A tryptophan on a helix is the most distinctive residue of this site on beta-hydroxyacyl-ACP dehydratase from Thermodesulfobacteriota, an enzyme of fatty acid synthesis. The site also includes nonpolar helix side chains, a stretch of strand and loops containing prolines and aromatic rings.

Target sequence: MLQMNMDETWHNISHESDTSRDEALAKACAETGSPWFSGHFPNDPILPGIAILSMVTGVIKHHESENGNKVRISAIKRVRFRLPVKPDDMLTISVYLPPQGDGRSYHFKVTLHDQTACTGIVSFELLP

Starting minibinder, 63 residues: GISVEAFERVLRRAAKEFASFKEFRRIAEKIMRNAGRFSEEERERIRRELRRLAREFFGEEYQ

Co-folded model of the target and the binder:
Amino acid sequence: MLQMNMDETWHNISHESDTSRDEALAKACAETGSPWFSGHFPNDPILPGIAILSMVTGVIKHHESENGNKVRISAIKRVRFRLPVKPDDMLTISVYLPPQGDGRSYHFKVTLHDQTACTGIVSFELLP
Amino acid sequence: GISVEAFERVLRRAAKEFASFKEFRRIAEKIMRNAGRFSEEERERIRRELRRLAREFFGEEYQ
């Protein structure tokens, strides 16, 4: 008998429709009970930075798939984690391709309420 | 803080997102330092897990 295992749902991403080719916006949340938090020692679990990066790459992958592309992350640069993120925090993830860039490096900003929680640059490569 | 076991699970979940082990390792090492308080034994355990992930997901030998 199979039962829904909440530990297998790491996070949820809601992608905004009607974005431009070069920009995307999404909301993301890792709920209480997410595997991202299992094994944290204190009573105050904090979302690991790599989980935030996984959410960001999920936004980019989804956006590129809407443009007909399959991608994999080739580089992450200038990553700054500025605020702790807790279970059930609703994150807003904004990504864009600079107009004078190489067309393969998304700048991203993750906000929690009105404050920047994480910023950086994700470069990707196209897959066949 | 995060336990070593939890950090290993986190690394395994994220490894497939990267095209190269070099970048995955660089980010993993940065996050390991920022997570703080792993002992030297725990850091060596994490590096062994990184070697396993290098082989499994990237086909590489990590030195």
């Amino acid at each position: 008998m199979l039962q829904m295992n909440m530990d297998e749902t790491w996070h949820n991403i809601s992608h905004e429709s009607d974005t431009s080719r070069d920009e995307a916006l999404a909301k993301a949340c890792a709920e209480t009970g997410s595997p991202w938090f299992s094994g944290h020692f204190p009573n105050d679990p904090i979302l690991p930075g790599i989980a935030i990066l996984s959410m960001v790459t999920g936004v980019i992958k989804h956006h590129e798939s809407e443009n007909g592309n399959k991608v994999r992350i080739s580089a992450i640069k200038r990553v700054r984690f500025r605020l702790p993120v807790k279970p059930d925090d609703m994150l807003t993830i904004s990504v864009y391709l600079p107009p004078q860039g190489d067309g393969r490096s998304y700048h991203f900003k993750v906000t929690l309420h009105d404050q920047t929680a994480c910023t950086g640059i994700v470069s990707f490569e196209l897959l066949p | 803080g995060i336990s070593v076991e939890a950090f290993e699970r986190v690394l395994r979940r994220a490894a497939k997102e990267f095209a190269s082990f070099k970048e995955f390792r660089r980010i993993a090492e940065k996050i390991m330092r920022n997570a703080g308080r792993f002992s030297e034994e725990e850091r060596e355990r994490i590096r062994r897990e990184l070697r396993r992930l290098a082989r499994e997901f990237f086909g590489e030998e990590y030195q």

All structures and binding effects described here are calculated, and none has been measured. Each step makes one or more swaps in the template, the best binder so far, and is judged against it.

Step 1. What does R9E do in helix 1? The starting binder has no reliable placement on the target, so its Arg9 has no assignable contacts.

Result: The swap is predicted to be strongly beneficial and enters the template. Glu9 lies against target Trp10. Reversing the charge may suit this surface, though that contact alone hardly explains the gain.

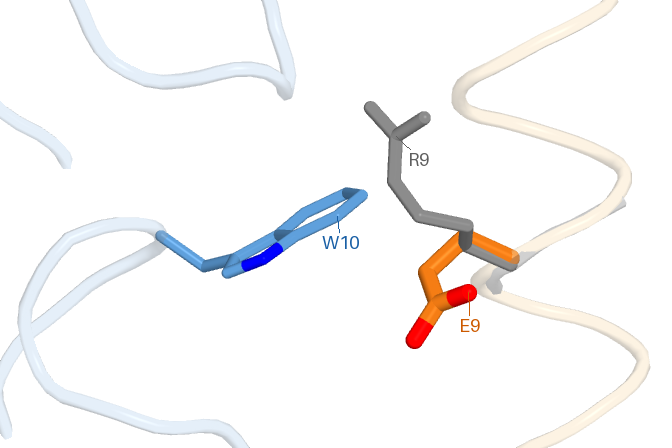
R9E beside target Trp10, with the old side chain gray, the new one orange and target residues blue. Dashes in these pictures mark polar contacts in a single prediction; the discussion ignores those that don't recur across predictions.

Step 2. Binder Phe18, in a loop, rests on target Ile73 and Ile76. How does F18D fare?

Result: The calculation strongly disfavors it and finds no dependable binding mode. A small, charged side chain is probably a poor partner for these isoleucines.

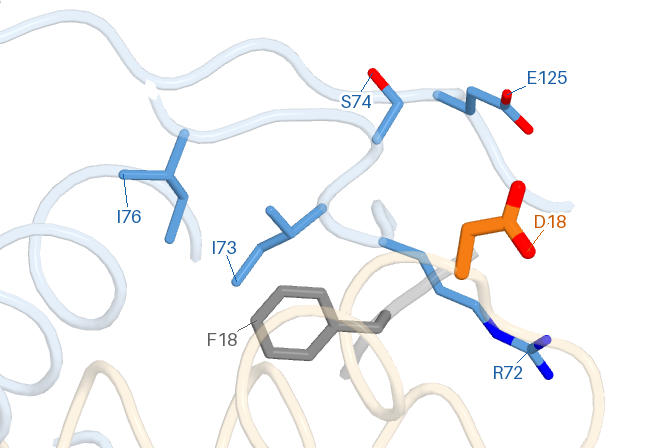
F18D with target Arg72, Ile73, Ser74 and Ile76.

Step 3. Binder Ile31, in helix 2, contacts target Ile50. What follows from I31L?

Result: A large benefit is predicted, and Leu31 is carried forward. It meets target Gly49, Ile50, Leu53 and Phe81. Binder Phe7 and Val10 also gain contact with target Ile50, and binder Ile2 with target Pro48. Leucine branches farther from the backbone than isoleucine, which may let both helices settle onto this nonpolar patch.

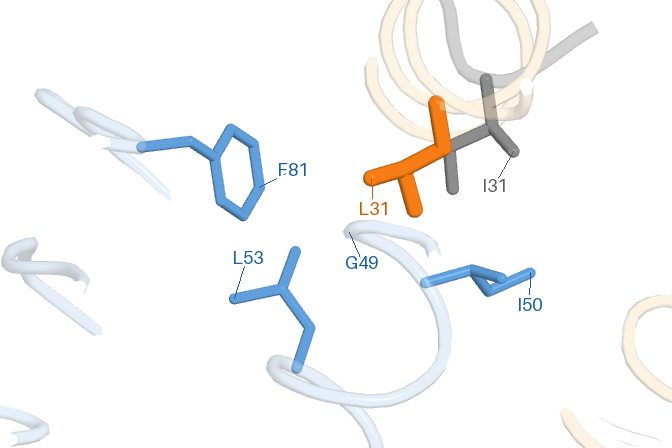
I31L with target Gly49, Ile50, Leu53 and Phe81.

Step 4. Binder Phe7, in helix 1, leans on target Ile50. What is the effect of F7Y?

Result: It is predicted to be highly deleterious, leaving the binder's position uncertain. The added hydroxyl may lack room or a hydrogen-bond partner.

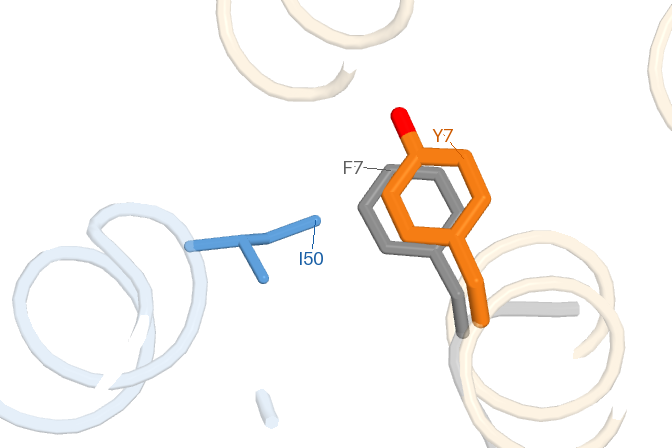
F7Y beside target Ile50.

Step 5. Binder Glu17, in helix 1, forms a salt bridge with target Lys61 and a main-chain hydrogen bond with target Ile73. What happens with E17S?

Result: The swap is strongly disfavored, and no credible complex emerges. Serine retains the backbone groups, so the lost charge and reach are the likelier cause.

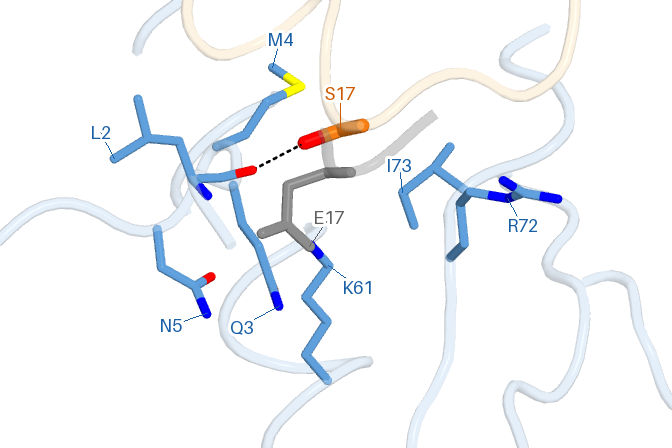
E17S with target Lys61, Arg72 and Ile73.

Step 6. Binder Arg13 contacts target Met6, binder Lys16 grazes target Arg72, and the loop's Phe18 covers target Ile73 and Ile76. How does R13V+K16A+F18H compare?

Result: The set is predicted to be very deleterious, with no reliable placement. Helix 1 loses two positive charges and the loop's ring becomes more polar, but these effects cannot be separated.

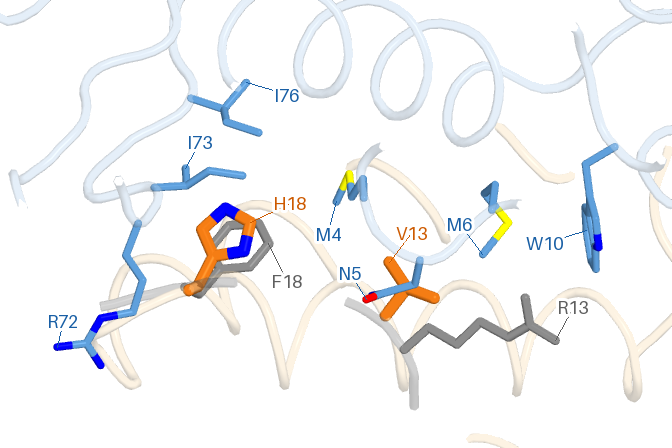
R13V and F18H with target Met6, Trp10, Ile73 and Ile76.

Step 7. Binder Glu17 pairs with target Lys61, and binder Phe18 sits on target Ile73 and Ile76. In helix 2, binder Lys30 hydrogen-bonds to the backbone of target Val79, near the similarly charged Arg80. What does E17W+F18E+K30M do?

Result: The calculation heavily disfavors it and cannot place the binder with confidence. Losing the salt bridge and making position 18 acidic echo steps 5 and 2, although no single swap can be blamed.

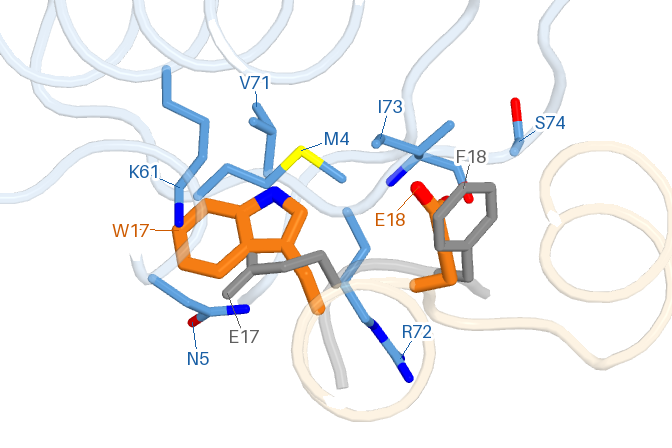
E17W and F18E with target Lys61, Arg72, Ile73 and Ser74.

Step 8. Binder Ala35, in helix 2, just brushes target Pro48. What comes of A35L?

Result: The predicted effect is strongly deleterious. Leu35 presses against the proline, while binder Lys30 loses its bond to target Val79 and its proximity to Arg80. Accommodating leucine may shift the helix.

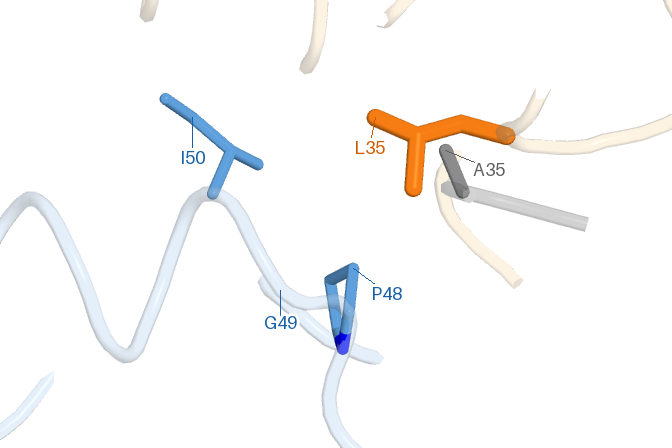
A35L with target Pro48, Gly49 and Ile50.

Step 9. Binder Asn34, in helix 2, hydrogen-bonds to the backbone of target Gly49 and touches target Phe81. How does N34I fare?

Result: It is sharply disfavored by the calculation. Ile34 makes no lasting target contact, binder Ala19 leaves target Ser74, and binder Lys30 loses its bond to target Val79. The asparagine amide probably anchors the helix in a way a hydrocarbon cannot.

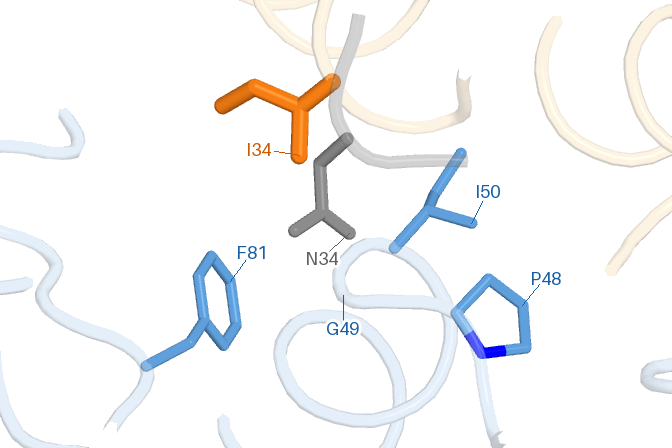
N34I with target Pro48, Gly49, Ile50 and Phe81.

Step 10. Binder Arg37, in a loop, lies against target Phe41. What does R37V change?

Result: The swap is predicted to be neutral, so the template stands. Val37 only skims the ring, and binder Lys30 is no longer near target Arg80. The arginine's packing seems dispensable, or reduced repulsion may offset its loss.

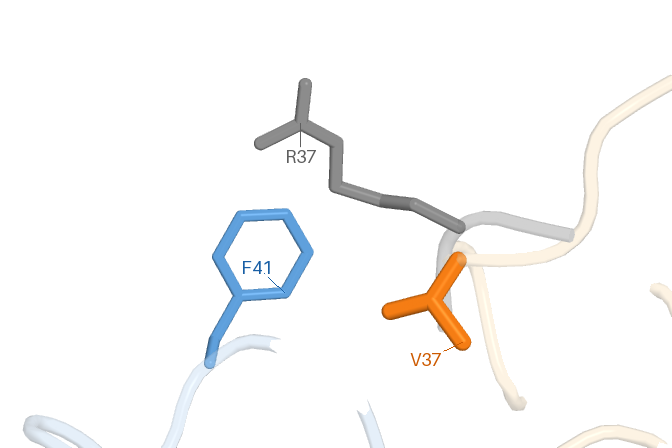
R37V beside target Phe41.

Step 11. What happens when A35E replaces the binder alanine that lightly touches target Pro48?

Result: The prediction is neutral, and Ala35 stays. Glu35 contacts the proline as leucine did, so size alone does not explain step 8. Here binder Lys30 keeps its hydrogen bond, which may account for the difference.

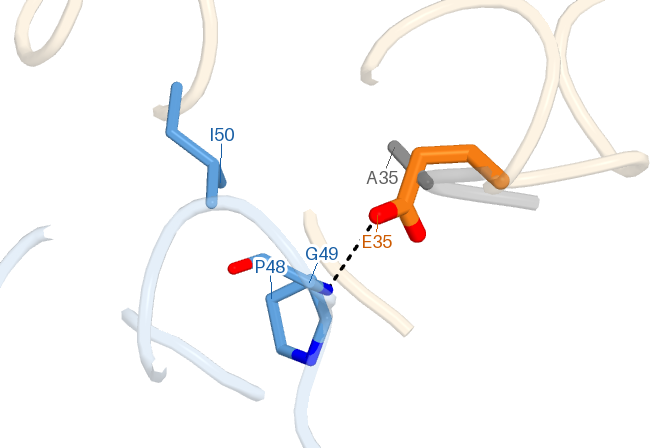
A35E with target Pro48, Gly49 and Ile50.

Step 12. How does F18L fare in place of the binder ring resting on target Ile73 and Ile76?

Result: The calculation strongly disfavors it, yielding no trustworthy arrangement. Since leucine is also nonpolar, the position appears to need phenylalanine's size or flat shape too.

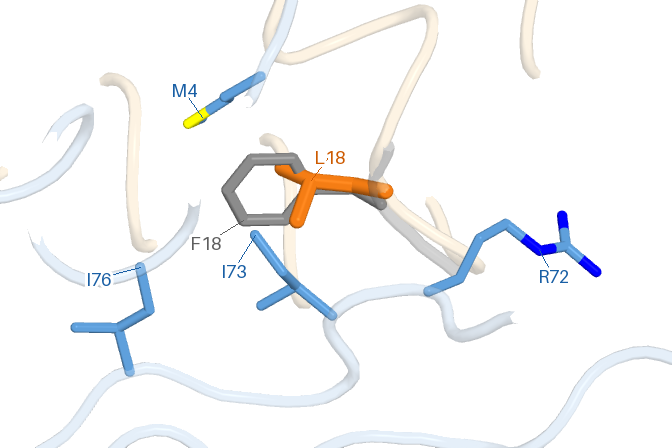
F18L with target Met4, Arg72, Ile73 and Ile76.

Step 13. Binder Val10 contacts target Met6, Trp10, Trp36 and Ile50, while binder Ala14 in helix 1 and Leu53 in helix 3 have no persistent target partners. What does V10G+A14L+L53I do?

Result: The combination is predicted to be beneficial and becomes the template. Gly10 grazes target Trp10, Trp36 and Ile50, Leu14 brushes target Ser54 and Thr57, and Ile53 has no stable target contact. Binder Ala6, Glu9 and Leu11 gain packing against target Pro35, Trp10 and Ile50, respectively. Binder Ala19 and Arg37 lose packing against target Ser74 and Phe41, and binder Glu23 loses its hydrogen bond to target Ile76. Helix 1 may sit closer, but no swap can be credited alone.

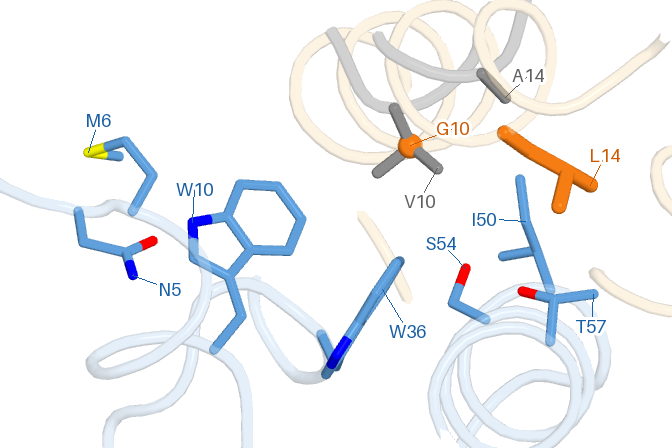
V10G and A14L with target Trp10, Trp36, Ile50, Ser54 and Thr57.

Step 14. Binder Gly10 skims target Trp10, Trp36 and Ile50. Binder Arg13 lies on target Met6 and Trp10 and forms a salt bridge with Asp7, while binder Glu23, in helix 2, meets target Ser74 and Ala75. What follows from G10K+R13I+E23D?

Result: The set is disfavored by the calculation. Lys10 packs where glycine only skimmed, and binder Phe18 and Ile27 add contacts, but Ile13 disengages and Asp23 scarcely reaches target Ser74. Binder Glu17 also loses its main-chain bond to target Ile73. The added packing apparently cannot repay the lost polar interactions.

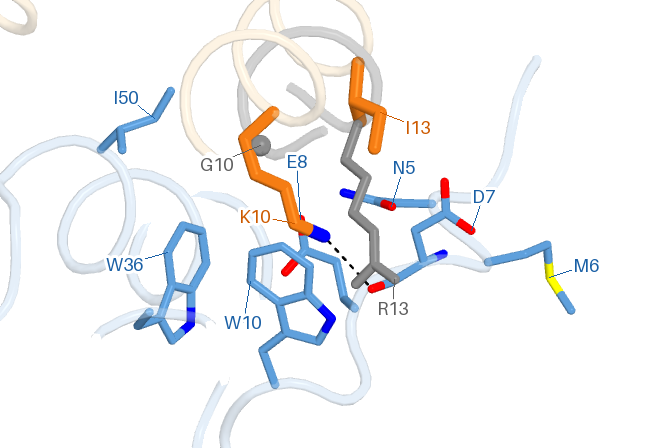
G10K and R13I with target Met6, Asp7, Trp10, Trp36 and Ile50.

Step 15. Binder Lys16, in helix 1, makes glancing contact with target Arg72. What is the effect of K16E?

Result: It is predicted to be neutral and is not kept. Glu16 has no consistent partner, suggesting a peripheral position. Binder Gly1 loses its backbone bond to target Ser38 at no evident cost.

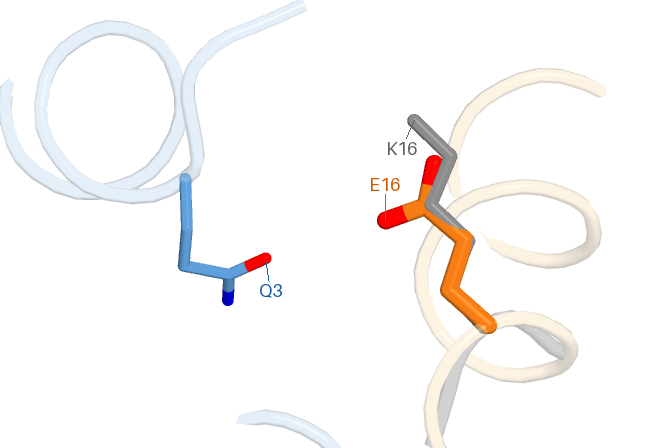
K16E near target Gln3.

Step 16. Binder Ile2, in the N-terminal loop, nestles against target Trp36 and Pro48. How does I2Y compare?

Result: The swap is predicted to be deleterious. Tyr2 retains only the proline contact, binder Gly1 loses its backbone bonds to target Ser38 and Gly39, and binder Ser3 bonds differently to target Ser38. The larger ring may displace the terminus, outweighing new packing by binder Ala6 and Leu14.

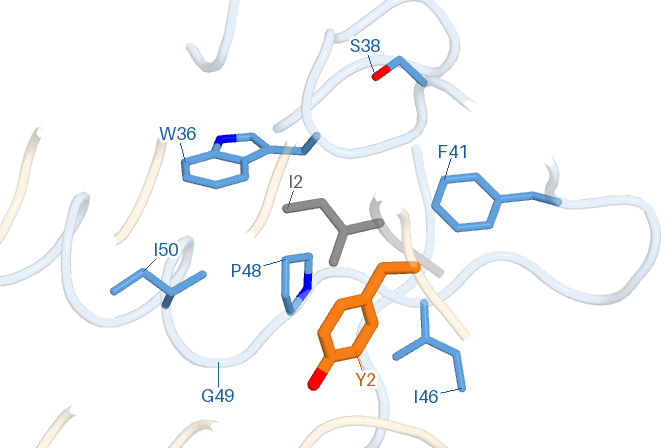
I2Y with target Trp36, Ser38 and Pro48.

The best design of the series carries R9E+V10G+A14L+I31L+L53I, and the calculation strongly favors it over the start.

Final sequence: GISVEAFEEGLRRLAKEFASFKEFRRIAEKLMRNAGRFSEEERERIRRELRRIAREFFGEEYQ

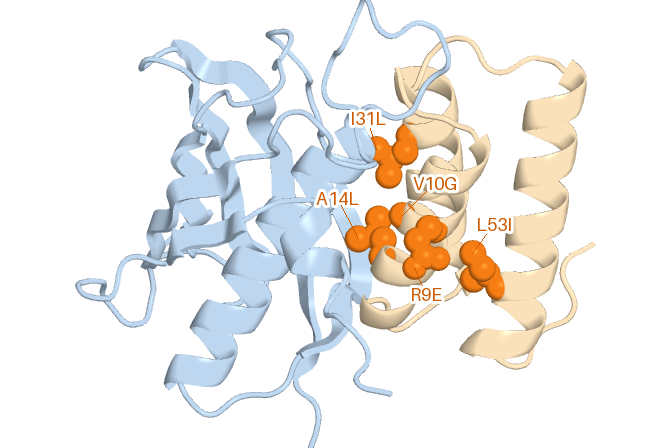
The whole complex, with the target pale blue, the binder pale orange and side chains that differ from the start as orange spheres.

The predictions favor a binder with a closely fitted nonpolar center: Leu31 against target Gly49, Ile50, Leu53 and Phe81, Phe7 and Leu11 on target Ile50, and Ile27 on target Leu53 and Ile76. Over target Ile73 and Ile76, they prefer phenylalanine at binder position 18.

Around that center, they favor specific polar partners: binder Glu17 for target Lys61, binder Asn34 for the backbone of target Gly49, and binder Arg13 for target Asp7. Binder Ala6, Glu9 and Arg13 surround target Trp10, while main-chain bonds reach target Ser38, Gly39 and Ile73.

In the binder, the calculations argue against tyrosine at 2 or 7, arginine at 9, serine at 17, aspartate or leucine at 18, isoleucine at 31 or 34, and leucine at 35. They tolerate glutamate at 16 or 35 and valine at 37, but at the nonpolar center even a conservative swap can greatly alter predicted binding.